The target was the aldehyde-activating protein from Xanthomonadaceae, possibly a single domain of it.

Target sequence: MRQEATPLPLSIPACQPGHRPQLVTTHGAPHRYRIGGPAPATFHIECCRCGKATTPSTSRALTEGRWTEPTGQHRIPLSHLSRAREQLFAHLATAAHAA

Starting antibody Fv, numbered sequentially along each chain: VH: QVQLQESGAELVRPGASVKLSCKASGYTFDDDYINWVKQRPGQGLEWIGNIDLDDGKINYNQKFKDKATLTVDKSSNTAYIQLSSPTSEDSAVYYCTRYENFIEYWGQGTTLTVSA VL: DIQLTQSPALMSASPGEKVTMTCSASSSVIMFYWYQQKPRSSPKPWIYLISRVASGVPARFSGSGSGTSYSLTISSMEAEDAATYYCQQAQSTPYTFGGGTKLELK

This is the structural model for those sequences.
Amino acid sequence: MRQEATPLPLSIPACQPGHRPQLVTTHGAPHRYRIGGPAPATFHIECCRCGKATTPSTSRALTEGRWTEPTGQHRIPLSHLSRAREQLFAHLATAAHAA
Amino acid sequence: QVQLQESGAELVRPGASVKLSCKASGYTFDDDYINWVKQRPGQGLEWIGNIDLDDGKINYNQKFKDKATLTVDKSSNTAYIQLSSPTSEDSAVYYCTRYENFIEYWGQGTTLTVSA
Amino acid sequence: DIQLTQSPALMSASPGEKVTMTCSASSSVIMFYWYQQKPRSSPKPWIYLISRVASGVPARFSGSGSGTSYSLTISSMEAEDAATYYCQQAQSTPYTFGGGTKLELK
Repeated sequence: MRQEATPLPLSIPACQPGHRPQLVTTHGAPHRYRIGGPAPATFHIECCRCGKATTPSTSRALTEGRWTEPTGQHRIPLSHLSRAREQLFAHLATAAHAA
Repeated sequence: QVQLQESGAELVRPGASVKLSCKASGYTFDDDYINWVKQRPGQGLEWIGNIDLDDGKINYNQKFKDKATLTVDKSSNTAYIQLSSPTSEDSAVYYCTRYENFIEYWGQGTTLTVSA
Repeated sequence: DIQLTQSPALMSASPGEKVTMTCSASSSVIMFYWYQQKPRSSPKPWIYLISRVASGVPARFSGSGSGTSYSLTISSMEAEDAATYYCQQAQSTPYTFGGGTKLELK
């Protein structure tokens, strides 16, 4: 897997003043997964100072929605990212076979 | 599996403060917030607010800021809602809810009756 | 606040009929949900993120959204589908619900 991190667009507020959250685009799947075609790009937002992230998603709109939700209840601890990614690709592999 | 267990039905006099509970069990992968929702016949569903079970961070619907107080007992993984100075308008079913990967799971509800 | 307006408030359908109910939002949201509620029961997650059907929900149910208009569709009505359906947004605070659509079997 290969990742590209960029600062958030100015239209998306930072989590706190002085924090530098990043939009991360990830290419490739976890080693253990086949989904019946090229792995889709996935997106998440993270902030290392808060220790929070969004669950990886194939939808940038959902990623931004999870981050901008004002209470913060749609975020995950940053330490949960690798397991969240495994769960996403397990789901994608199942959906590809059912389709 | 996420389970939410709410306290039993309550009958209170007007003005007698009341506290309802919601015990969360099972592992959640997301941040562990409990939402509270009020349902009155003919009034539909209203979001009261949420509270983080881990650190007690609270977000209120401004409509309920002076009526409801959300608290948490971290050791028992239990969220509470306390209603101040209840009136007949507070008679409703109160639900607690929790999100897991965008799916909102609901407790069974607690019926509060404020006697006239 | 994002207002959700459901229509119709009350509808009837015979077994086998296609049912469509709508929810109109004052602004576009993606964290948008449908719940089914039967008497004396809590609301059940039914459709999440506009179009994703929750676990255990029959395949005859679908959700869609365009602009600020969202729909729940039952391709073929069954008796067990008689219930009240609520839409909800969880995009901005306060989270808000529609007024509900009561679906009756006729």

All structures and effects on binding are presumably reasonable estimates from structure prediction, and none was measured.

## Mutant 1

The first mutant changed heavy CDR-H3: E to F at position 100, N to Y at position 101 and I to F at position 103. It was predicted to bind more tightly than the starting design. None of the original residues had held a steady contact. Now heavy Y101 lay against target I76, H80, R83, A84 and Q87 and hydrogen-bonded to H80, while heavy F103 met target Q87 and H91. The backbones of heavy F100 and F102 bonded to target Q87.

Broad aromatic rings probably suited this helical surface, outweighing backbone bonds lost by heavy F29 and D31. The mutant became the parent sequence.

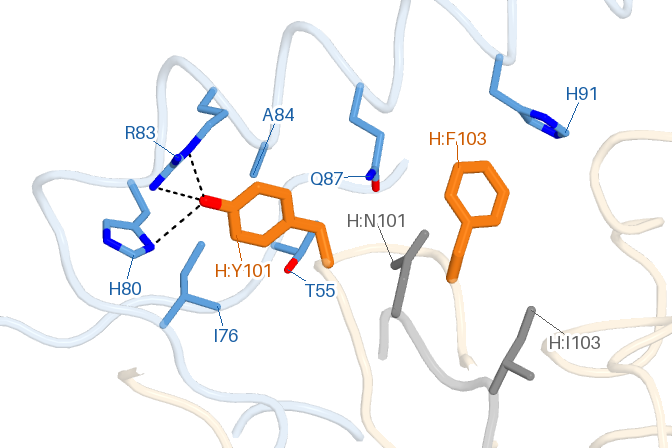
Heavy N to Y at position 101 and I to F at position 103 near target H80, Q87 and H91, with old side chains gray, new ones orange and target residues blue. These views use one predicted model apiece and draw its polar contacts as dashes; the text counts only contacts that most of the models share.

## Mutant 2

Owing to heavy N to R at position 50, light L to Q at position 49 and light S to A at position 92, the modelled complex weakened greatly. Heavy R50, in CDR-H2, added bonds to target Q73 and the T71 backbone, but heavy Y33 and K57 lost theirs to that backbone. The long arginine may have displaced its neighbours. Light Q49 still touched target L62, though as a more polar partner, and light A92 lost a marginal contact.

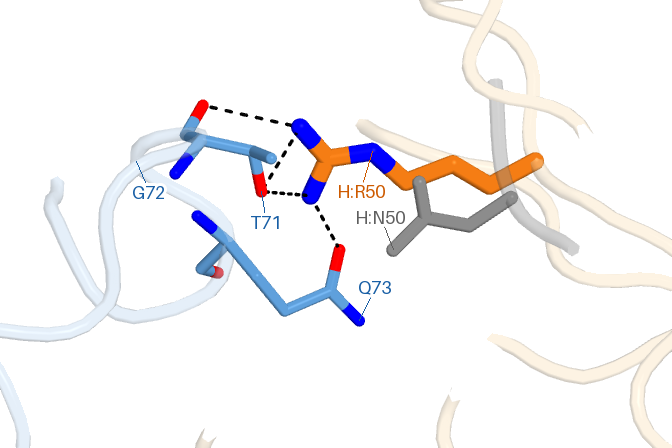
Heavy N to R at position 50, with target T71, G72 and Q73.

## Mutant 3

Heavy Y to E at position 33, in CDR-H1, was modelled with heavy Y to N at position 101, and the pair appeared to impair binding severely. The mutant could not be placed reliably on the target. It lacked both the ring beside target G72 and Q73 and the ring against the helix, and either loss could have mattered.

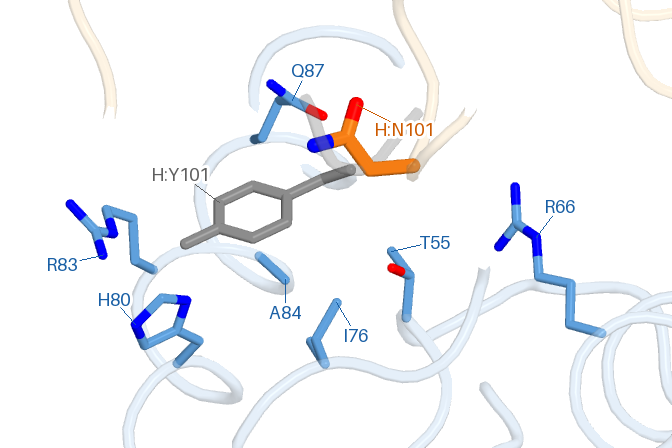
Heavy Y to N at position 101, laid onto the parent's pose, near target H80, R83 and Q87.

## Mutant 4

With heavy N to M at position 50 and Y to F at position 101, predicted affinity fell far below that of the parent sequence. Again the pose was uncertain. Methionine lacks the amide that bonded to target T71, and phenylalanine lacks the tyrosine hydroxyl, so the ring alone may have been insufficient, although the two effects were not separated.

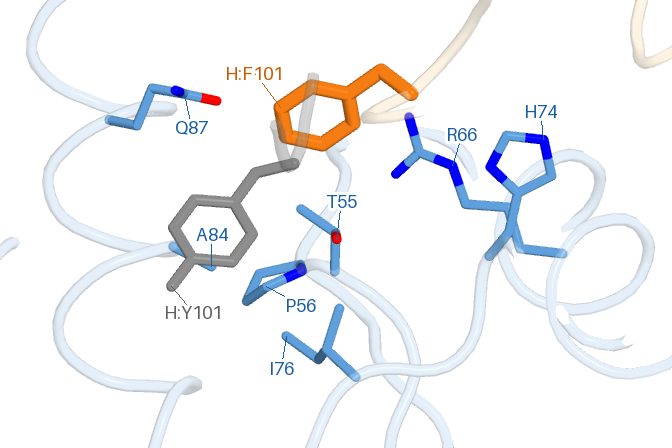
Heavy Y to F at position 101, laid onto the parent's pose, near target I76, A84 and Q87.

## Mutant 5

The mutant with heavy Y to Q at position 101 and light I to N at position 30 was predicted to bind much more weakly. Glutamine only grazed the target, and light N30, in CDR-L1, left target A61. Both CDR-H3 backbone bonds to target Q87 disappeared, as did the salt bridge from heavy D31 to target K52, suggesting that the tyrosine had positioned more than itself.

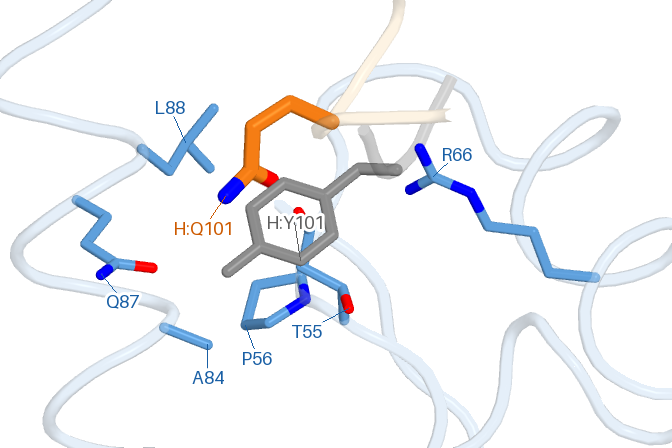
Heavy Y to Q at position 101, with the old binder laid onto the new pose, near target R66, A84 and Q87.

## Mutant 6

Heavy Y to T at position 33, heavy Y to E at position 101 and light M to L at position 31 together weakened the modelled complex sharply. Heavy T33 still touched target Q73 but lost the bond to the T71 backbone. Heavy E101 bonded to target Q87 without reproducing the tyrosine's packing. Light L31 kept the methionine's contacts, making the heavy mutations the likelier cause.

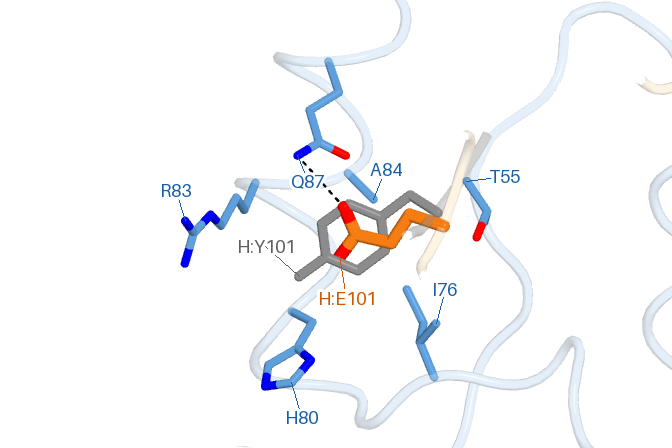
Heavy Y to E at position 101, near target H80, R83 and Q87.

## Mutant 7

Modelled next were heavy Y to W at position 33 and Y to N at position 99, which appeared to reduce binding greatly. Tryptophan stayed against target Q73 but, lacking a hydroxyl, lost the T71 backbone bond. Heavy N99 gained a bond to target Q73, which apparently did not compensate, and heavy Y101 lost its packing against target H80.

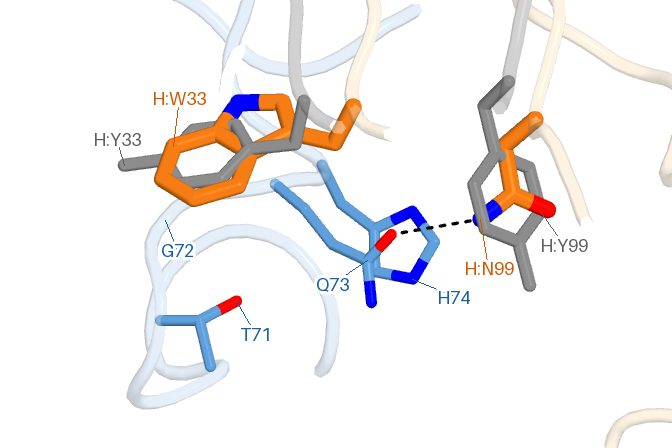
Heavy Y to W at position 33 and Y to N at position 99, with target T71, Q73 and H74.

## Mutant 8

For heavy Y to I at position 99, light S to P at position 92 and light Y to N at position 95, predicted affinity was diminished. Light Y95, in CDR-L3, had hydrogen-bonded to target E69, T71 and Q73, whereas asparagine, probably too short, only brushed Q73. Heavy I99 kept target H74 but left Q73, and light P92 made no steady contact.

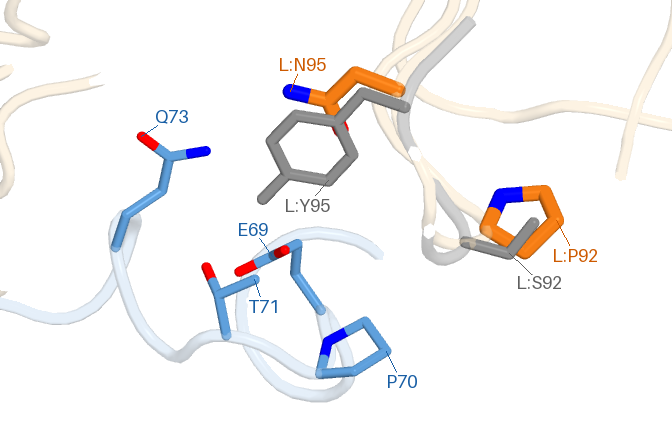
Light Y to N at position 95 and S to P at position 92, with target E69, P70, T71 and Q73.

## Mutant 9

The mutant carrying heavy F to H at position 100 and Y to K at position 101 was expected to bind far more weakly than the parent sequence. Lysine touched only target Q87, and both CDR-H3 backbone bonds to that residue were lost. A flexible cation was presumably a poor substitute for a flat ring beside target R83.

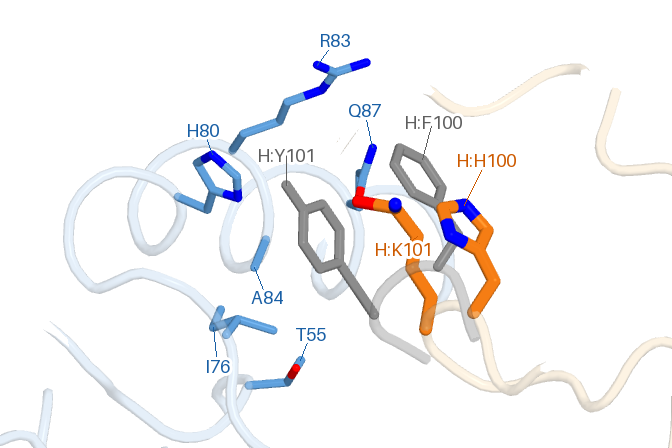
Heavy Y to K at position 101 and F to H at position 100, near target H80, R83 and Q87.

## Mutant 10

Owing to light M to L at position 31 and R to T at position 52, the modelled complex strengthened. Leucine kept the packing against target G65, R66 and E69, though not H74. In CDR-L2, light T52 exchanged the arginine's hydrogen bond to target T58 for contact with target H91. Shorter, less flexible side chains may have fitted more easily, but the contacts did not clearly explain the gain. Both mutations entered the parent sequence.

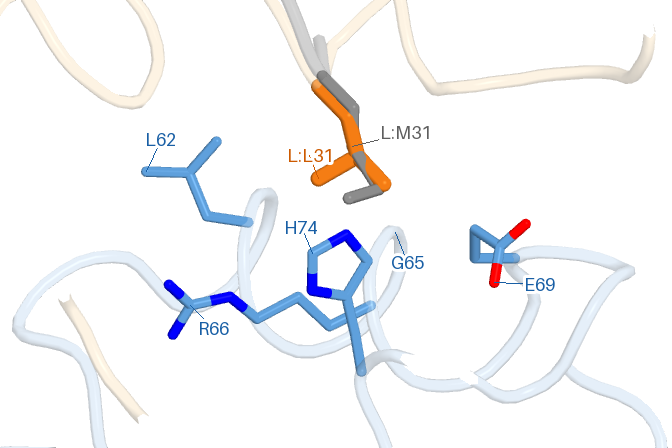
Light M to L at position 31, with target G65, R66, E69 and H74.

## Mutant 11

Heavy F to G at position 29 and light L to F at position 31, modelled together, appeared to impair binding. Light F31 retained target G65 and R66 but lost E69, as did the packing of light Y95, so the ring may have been too bulky. Heavy F29 had scarcely reached target H80, but glycine could have loosened CDR-H1.

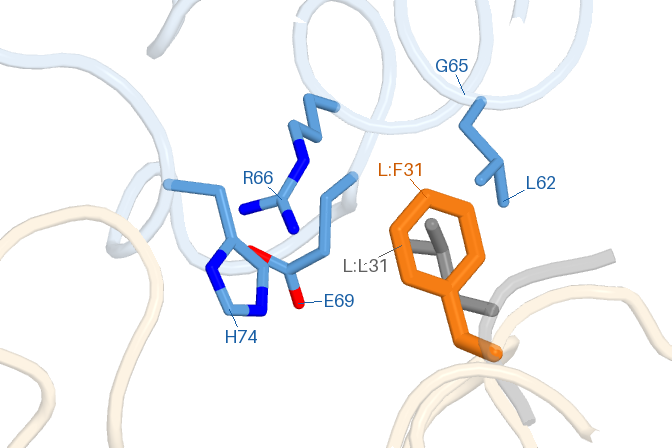
Light L to F at position 31, with target G65, R66 and E69.

## Mutant 12

With heavy F to E at position 100, heavy Y to N at position 101 and light Y to W at position 95, predicted affinity dropped steeply. Heavy N101 made only a backbone bond to target R66, and the CDR-H3 backbone bonds to target Q87 vanished. Light W95 covered target E69, T71 and Q73 but made none of the tyrosine's hydrogen bonds.

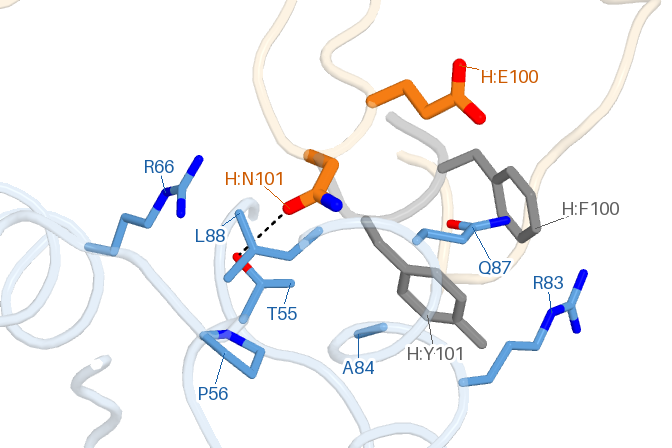
Heavy Y to N at position 101 and F to E at position 100, near target R66, R83 and Q87.

## Mutant 13

The mutant with only heavy Y to N at position 101 and light Y to W at position 95 was predicted to bind far more weakly than the parent sequence. Light W95 again packed without hydrogen bonding, and heavy N101 hardly reached target Q87. The backbone bonds to target Q87 were lost even with heavy F100 present, suggesting that they depended on heavy Y101.

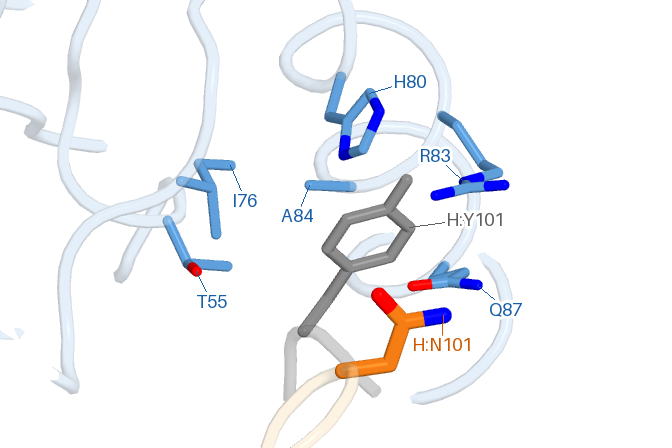
Heavy Y to N at position 101, near target H80, R83 and Q87.

## Mutant 14

Heavy D to I at position 31, heavy F to E at position 102 and light A to K at position 90 greatly weakened the modelled complex. Heavy I31 met target I76 but gave up the salt bridge to target K52. Heavy E102 lost the backbone bond to target Q87, and heavy Y101 slipped off target H80, perhaps because the added charge unsettled CDR-H3. Light K90 made only glancing contacts.

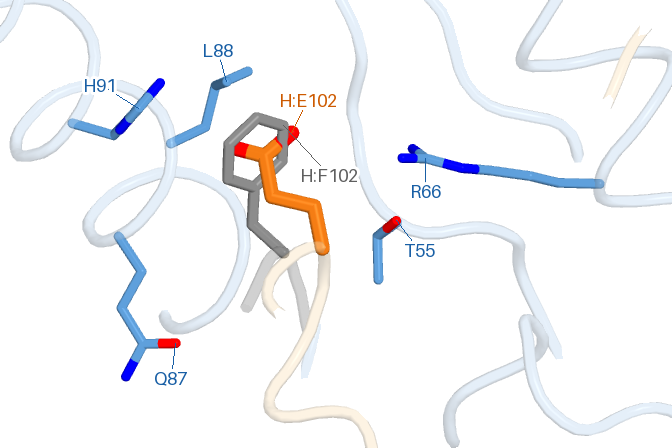
Heavy F to E at position 102, near target R66, Q87 and L88.

## Mutant 15

Heavy D to L at position 31, heavy Y to P at position 99 and light L to W at position 31 were modelled together and appeared to impair binding severely. The salt bridge to target K52 was again removed. Proline kept target Q73 but lost H74 and may have distorted CDR-H3, while the bulky tryptophan traded target G65 and E69 for L62 and H74.

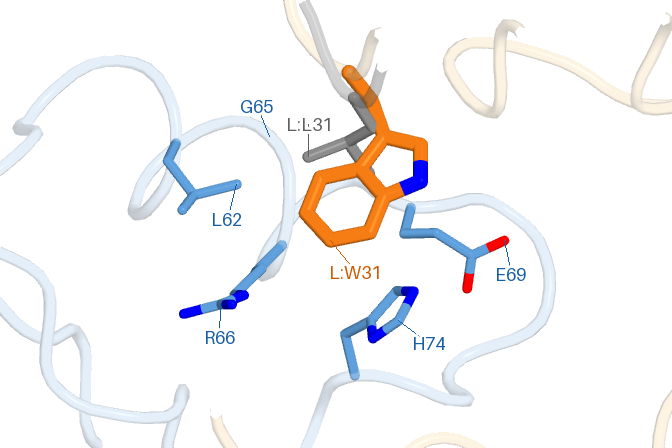
Light L to W at position 31, with target L62, G65, R66, E69 and H74.

## Mutant 16

With heavy Y to I at position 99 and light I to T at position 30, predicted affinity improved over the parent sequence. Both residues touched less: heavy I99 kept only target H74, and light T30 skimmed target A61 and G65. However, heavy Y101 gained a backbone bond to target T55, and heavy F102 packed against target T55 and S57, so the smaller side chains may have let CDR-H3 settle closer.

Both mutations were kept. Because heavy I99 also appeared in mutant 8, the earlier decline more plausibly arose from the light mutations there.

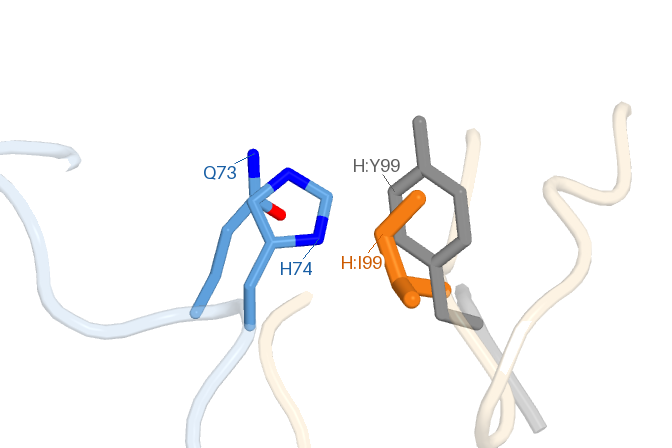
Heavy Y to I at position 99, with target Q73 and H74.

## The resulting design

Mutant 16, which carried forward the mutations of mutants 1 and 10, was the best overall. Its interface was modelled with confidence, and it was predicted to bind far better than the starting design.

Final sequence: VH: QVQLQESGAELVRPGASVKLSCKASGYTFDDDYINWVKQRPGQGLEWIGNIDLDDGKINYNQKFKDKATLTVDKSSNTAYIQLSSPTSEDSAVYYCTRIFYFFEYWGQGTTLTVSA VL: DIQLTQSPALMSASPGEKVTMTCSASSSVTLFYWYQQKPRSSPKPWIYLISTVASGVPARFSGSGSGTSYSLTISSMEAEDAATYYCQQAQSTPYTFGGGTKLELK

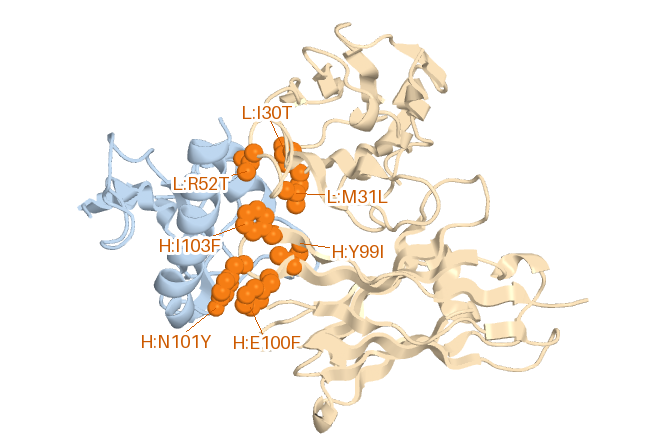
The final complex, with the target pale blue, the binder pale orange and side chains that differ from the start as orange spheres.

The predictions favored an aromatic CDR-H3 against the target helix bearing H80 to H91, with tyrosine at heavy 101, phenylalanines at heavy 100, 102 and 103, and backbone bonds to target Q87. Every mutant that replaced heavy Y101 fared far worse, although it was never changed alone. At the target loop from E69 to H74, they favored hydrogen bonding from heavy Y33, heavy N50 and light Y95, with heavy N35 left in place. An acidic residue at heavy 31 suited target K52, and medium aliphatic side chains suited heavy 99 and light 31.

The predictions disfavored polar or charged replacements for the CDR-H3 rings, aromatic bulk at light 31 and the loss of the tyrosine hydroxyls facing the target loop, with the caution that each was seen only alongside other mutations.